The target is an acyl carrier protein from Paenibacillus.

Target sequence: MMTKSEIKSLIEGILDGVLEQNNQQYDLDQELGQLGLDSMKSVALVIDLEEQFDIIFEDEELLVENFSSLQKIIEIVECKLTGAK

Starting antibody Fv, numbered sequentially along each chain: VH: EVQLQESGPSLVKPSQTLSLTCSVTGDSVSRGLWSWIRKFPGNKLEYMGYIFLNGKTDYHPSLKSRISITRDTSKNQHYLQLSSVTTEDTATYYCANLQKDYWGEGTLVTVSA VL: DIVLTQSPATLSVTPGDSVSLSCRASQSVGNYLHWYQQKSHESPRLLIKYASTLVSGIPSRFSGSGSGTDFTLSINSVETEDFGMYFCQQTESDYPTFGGGTKLEIK

All structures and binding outcomes described here are computed predictions, not measurements.

## Mutant 1

What does heavy-chain L53I do in CDR-H2?

Prediction: Binding is expected to stay about the same. Leu53 only grazes target Gly13, whereas isoleucine rests against it. Rearranging this hydrophobic side chain brings no clear benefit, and the starting design remains the parent sequence.

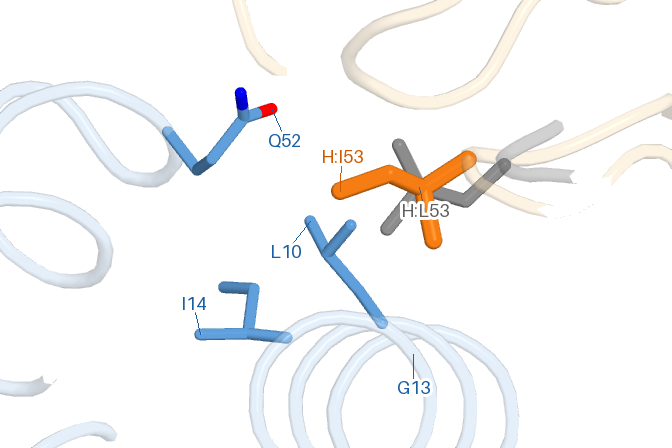
Heavy-chain L53I is shown with the old side chain in gray, the new one in orange, and target Leu10, Gly13, Ile14 and Gln52 in blue. The close-ups each come from a single predicted structure, whose polar contacts are dashed; the description keeps to bonds found in a majority of the models.

## Mutant 2

How does light-chain E92T, in CDR-L3, affect the complex?

Prediction: Stability is predicted to be unchanged. Glu92 forms a salt bridge with target Lys4, which neutral threonine hardly reaches. New heavy-chain contacts may compensate: Leu53 meets target Ile14, while Lys56 and Gln99 hydrogen-bond to target Asn23 and the Phe53 backbone, respectively. Glu92 stays.

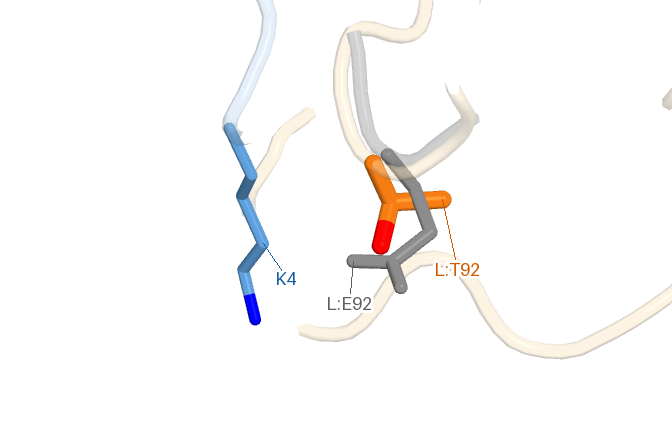
Light-chain E92T is shown with target Lys4.

## Mutant 3

What follows from heavy-chain L33Y in CDR-H1?

Prediction: The mutant is about as likely to bind, by the model. Leucine lies against target Met2 and Glu6, while tyrosine keeps only the Met2 contact. The larger ring offers no apparent advantage and is not adopted.

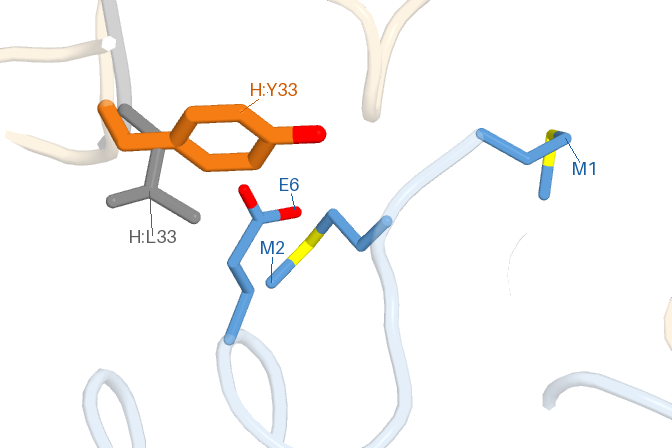
Heavy-chain L33Y is shown with target Met1, Met2 and Glu6.

## Mutant 4

Does heavy-chain D101G, in CDR-H3, change binding?

Prediction: No real change is expected. Neither aspartate nor glycine makes steady contact with the target, which probably explains why the lost charge matters little. Asp101 is retained.

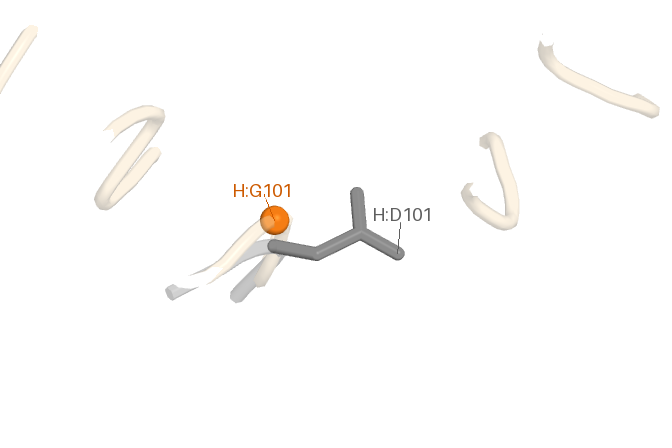
Heavy-chain D101G is shown, with no target residue close enough to draw.

## Mutant 5

What is the effect of light-chain Y50F in CDR-L2?

Prediction: It is predicted to leave binding much as it was. Both rings sit against target Met1, Leu81 and Thr82, suggesting that the hydroxyl is dispensable. Light-chain Thr53 gains a hydrogen bond to the target Thr82 backbone, without evident benefit. The parent sequence stands.

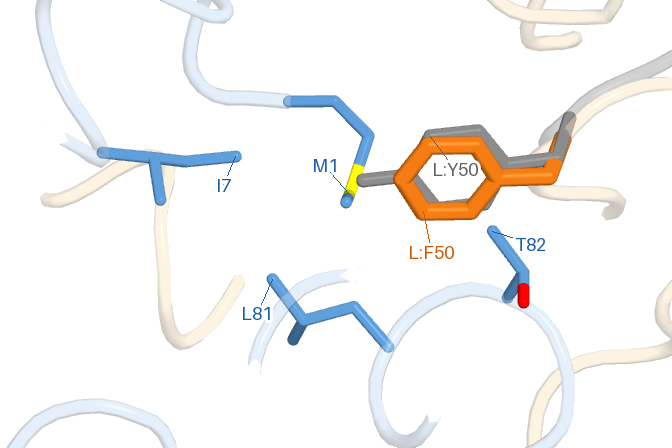
Light-chain Y50F is shown with target Met1, Ile7, Leu81 and Thr82.

## Mutant 6

How does light-chain S93G fare in CDR-L3?

Prediction: This mutant is expected to be a stronger binder. Serine and glycine both merely brush target Thr3, so local contacts do not explain the gain. In the heavy chain, Leu33 and Leu53 now reach target Leu10 and Ile14, respectively, and Lys56 forms a salt bridge with target Asp16. Glycine's flexibility may let the antibody settle differently. The mutant becomes the parent sequence.

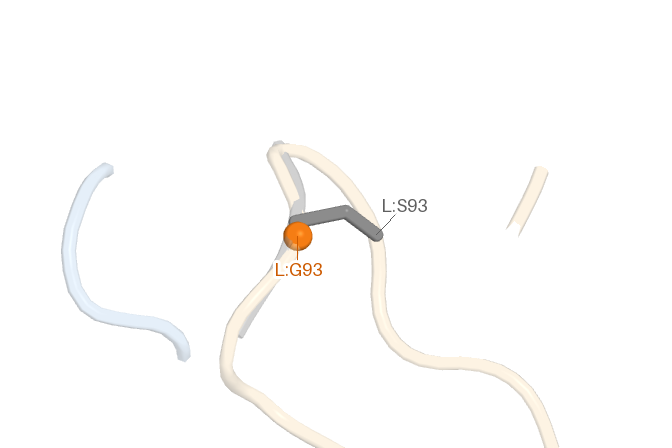
Light-chain S93G is shown, with no target residue near enough to draw.

## Mutant 7

What happens with heavy-chain S30A in CDR-H1?

Prediction: The complex is predicted to be about equally stable. Neither residue touches the target consistently. The salt bridge between heavy-chain Lys56 and target Asp16 disappears, hinting that it contributes little. Ser30 stays.

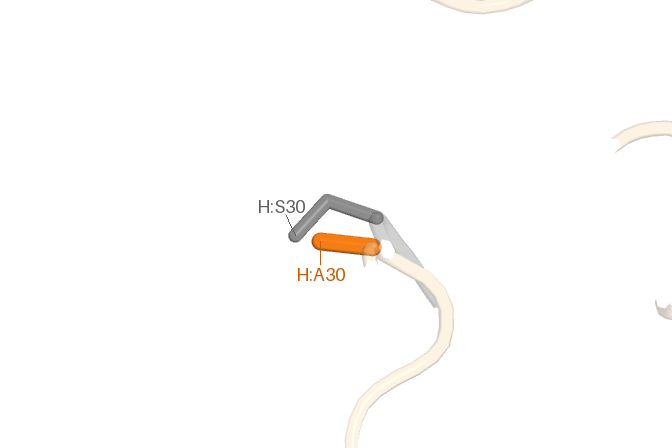
Heavy-chain S30A is shown, with no target residue within drawing range.

## Mutant 8

Does heavy-chain R31S, also in CDR-H1, alter the outcome?

Prediction: The mutant is predicted to bind about as well as the parent sequence. Arg31 leans on target Glu51 and pairs with its charge, while the short serine has no lasting contact. Heavy-chain Leu33 and Leu53 also lose target Leu10, and Leu53 loses target Gly13. The contacts do not explain why these losses are tolerated. Arg31 is kept.

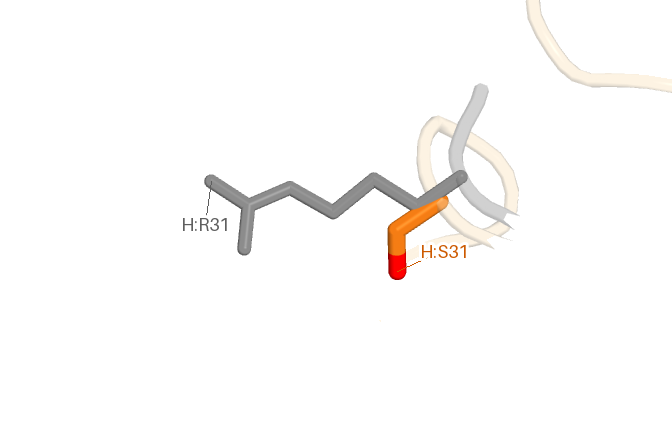
Heavy-chain R31S is shown with the old binder laid onto the new pose and no target residue close enough to draw.

## Mutant 9

What does heavy-chain F52G do in CDR-H2?

Prediction: The substitution is predicted to improve binding greatly. Phe52 presses against target Ser9, whereas glycine makes no steady contact. Other heavy-chain residues gain polar partners on the target: Tyr50 hydrogen-bonds to Ser9, Gln99 hydrogen-bonds to Gln52, and Lys56 forms a salt bridge with Glu12.

Meanwhile, the heavy-chain Gly32 backbone loses its hydrogen bond to target Gln52, and heavy-chain Leu33 and Leu53 release target Met2 and Ile14, respectively. The bulky ring may have kept its neighbors from fitting against the target helix. This mutant, which also carries light-chain S93G, becomes the parent sequence.

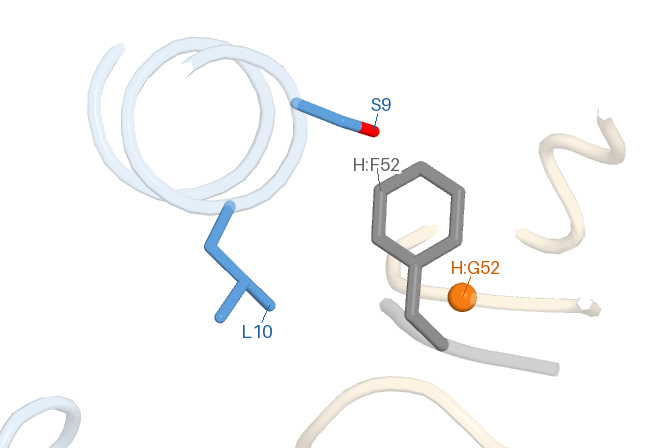
Heavy-chain F52G is shown with target Ser9 and Leu10.

## Mutant 10

How does heavy-chain N54D, in the same loop, affect binding?

Prediction: It is predicted to destabilize the complex. Neutral Asn54 lightly touches target Gly13, Asp16, Asn22 and Asn23. Aspartate has a similar shape but puts a negative charge near target Asp16, so repulsion is the likely cause. Asn54 remains.

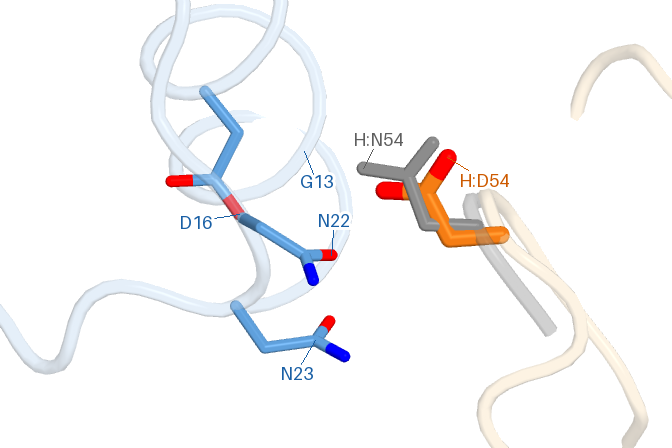
Heavy-chain N54D is shown with target Gly13, Asp16, Asn22 and Asn23.

## Mutant 11

What comes of heavy-chain Y50L in CDR-H2?

Prediction: This mutant is less likely to bind, by the model. Leucine preserves the packing against target Glu6 but cannot replace tyrosine's hydrogen bond to target Ser9. Heavy-chain Tyr47 also loses its hydrogen bond to target Glu6, and heavy-chain Lys56 its salt bridge to target Glu12. A new contact between heavy-chain Asn54 and target Asn23 apparently cannot compensate. Tyr50 seems to support a polar network and is retained.

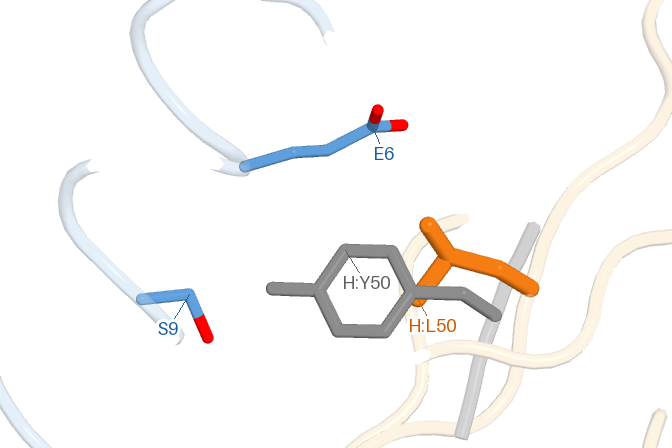
Heavy-chain Y50L is shown with target Glu6 and Ser9.

## Mutant 12

How does light-chain Y50F behave in the current parent sequence?

Prediction: Once again, binding is expected to hold steady. Phenylalanine covers target Met1, Leu81 and Thr82 just as tyrosine does, so the ring appears sufficient in both backgrounds. The substitution is not carried forward.

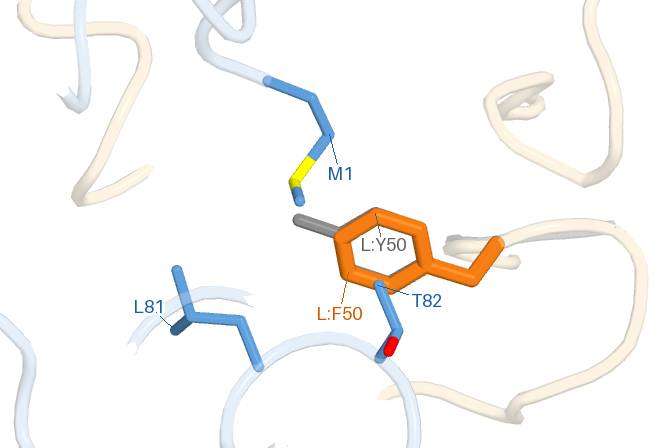
Light-chain Y50F is shown with target Met1, Leu81 and Thr82.

## Mutant 13

What is the effect of light-chain Y32F in CDR-L1?

Prediction: Neither a stronger nor a weaker binder is expected. The ring still lies against target Lys4 and Thr82, but removing the hydroxyl ends the hydrogen bond to target Glu78. That bond seems to add little. Tyr32 stays.

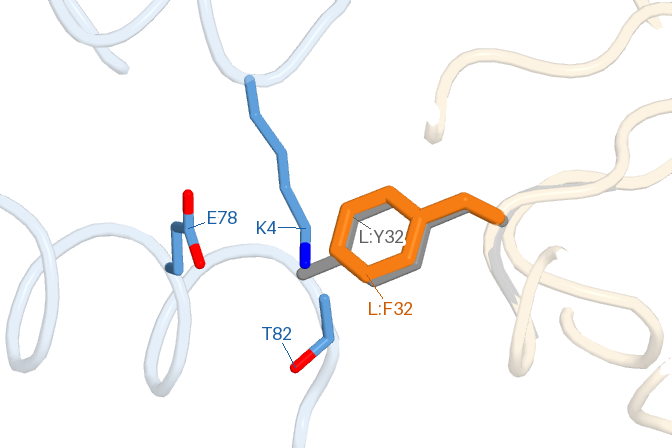
Light-chain Y32F is shown with target Lys4, Glu78 and Thr82.

## Mutant 14

What about light-chain Y32Q at the same position?

Prediction: Predicted binding is again similar. Glutamine only skims target Lys4 and gives up tyrosine's contacts with target Thr82 and Glu78. Light-chain Thr91 also loses its hydrogen bond to the target Met2 backbone. Even the ring therefore appears optional, though the parent sequence keeps it.

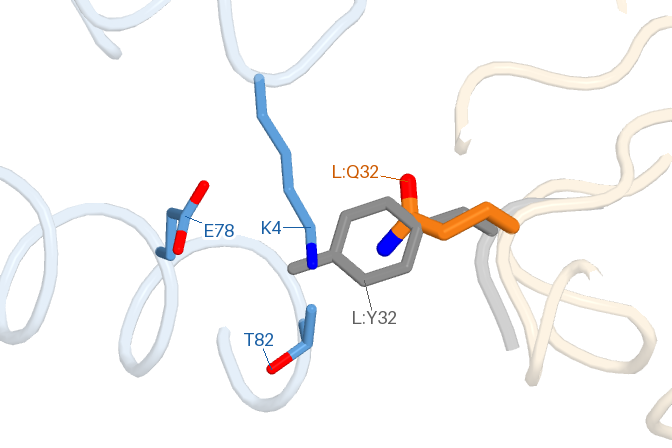
Light-chain Y32Q is shown with target Lys4, Glu78 and Thr82.

## Mutant 15

Does light-chain T91S, in CDR-L3, shift binding?

Prediction: The likelihood of binding hardly moves, by the model. Threonine touches target Met1, Met2 and Thr3 and hydrogen-bonds to the Met2 backbone. The smaller serine keeps only Thr3 but adds a backbone-to-backbone hydrogen bond with target Lys4, while light-chain Gln89 gains packing against target Met1. These exchanges may balance out. Thr91 is kept.

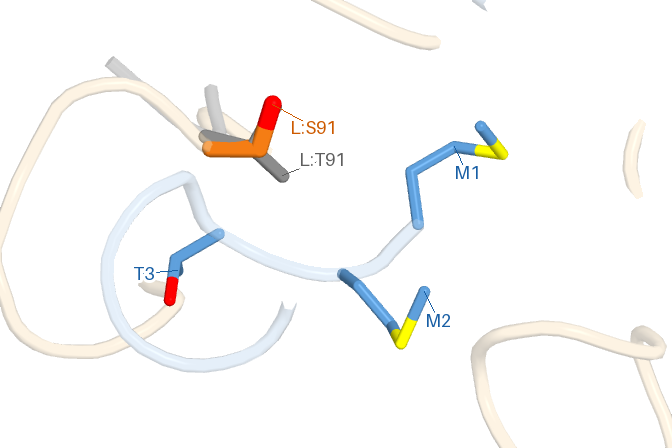
Light-chain T91S is shown with target Met1, Met2 and Thr3.

## Mutant 16

What does the light-chain framework substitution K49M do?

Prediction: No appreciable change in stability is predicted. Both long side chains rest against target Met1, suggesting that nonpolar contact matters more here than charge. Light-chain Tyr32 loses its hydrogen bond to target Glu78, again without apparent cost. Lys49 remains.

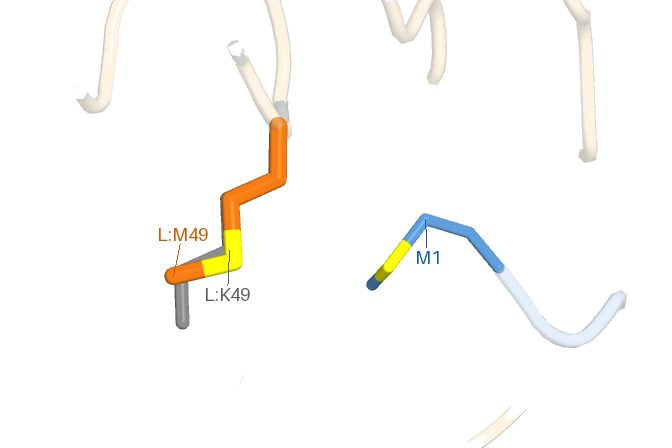
Light-chain K49M is shown with target Met1.

## What this target wants

The best design is Mutant 9, which combines light-chain S93G with heavy-chain F52G and is predicted to bind far better than the starting antibody.

Final sequence: VH: EVQLQESGPSLVKPSQTLSLTCSVTGDSVSRGLWSWIRKFPGNKLEYMGYIGLNGKTDYHPSLKSRISITRDTSKNQHYLQLSSVTTEDTATYYCANLQKDYWGEGTLVTVSA VL: DIVLTQSPATLSVTPGDSVSLSCRASQSVGNYLHWYQQKSHESPRLLIKYASTLVSGIPSRFSGSGSGTDFTLSINSVETEDFGMYFCQQTEGDYPTFGGGTKLEIK

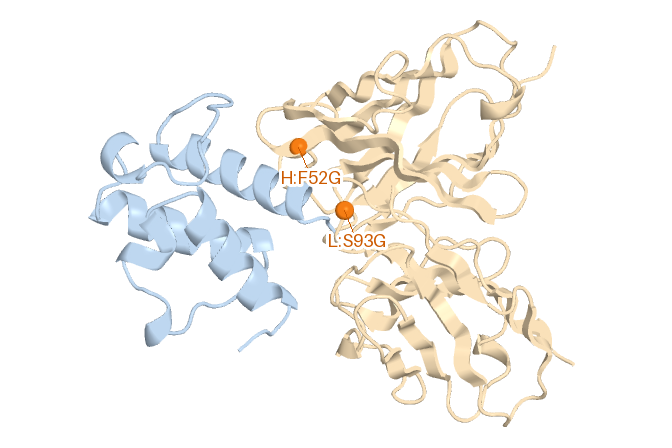
The whole final complex is shown with the target in pale blue, the binder in pale orange, and side chains that differ from the start as orange spheres.

The confidently modelled interface encloses the target's N-terminus. Heavy-chain Leu98 and light-chain His34, Leu46, Lys49, Tyr50 and Thr91 surround target Met1, while light-chain Tyr36 and Gln89 hydrogen-bond to its backbone. Heavy-chain Gln99 touches target Met2 and hydrogen-bonds to target Gln52. Most of these positions were never varied, so their individual importance is untested.

Along the target's first helix, the predictions favor a mix of polar and hydrophobic heavy-chain residues: Tyr47 and Tyr50 hydrogen-bonding to target Glu6 and Ser9, Lys56 pairing with target Glu12, and Leu33 and Leu53 covering target Leu10. They also favor glycine at heavy-chain 52 and light-chain 93. Light-chain 50 accepts either tyrosine or phenylalanine, and light-chain 32, 49, 91 and 92 tolerate the substitutions tried.

The predictions argue against a bulky ring at heavy-chain 52, a negative charge at heavy-chain 54 beside target Asp16, and replacing heavy-chain Tyr50 with a side chain such as leucine that cannot hydrogen-bond to target Ser9.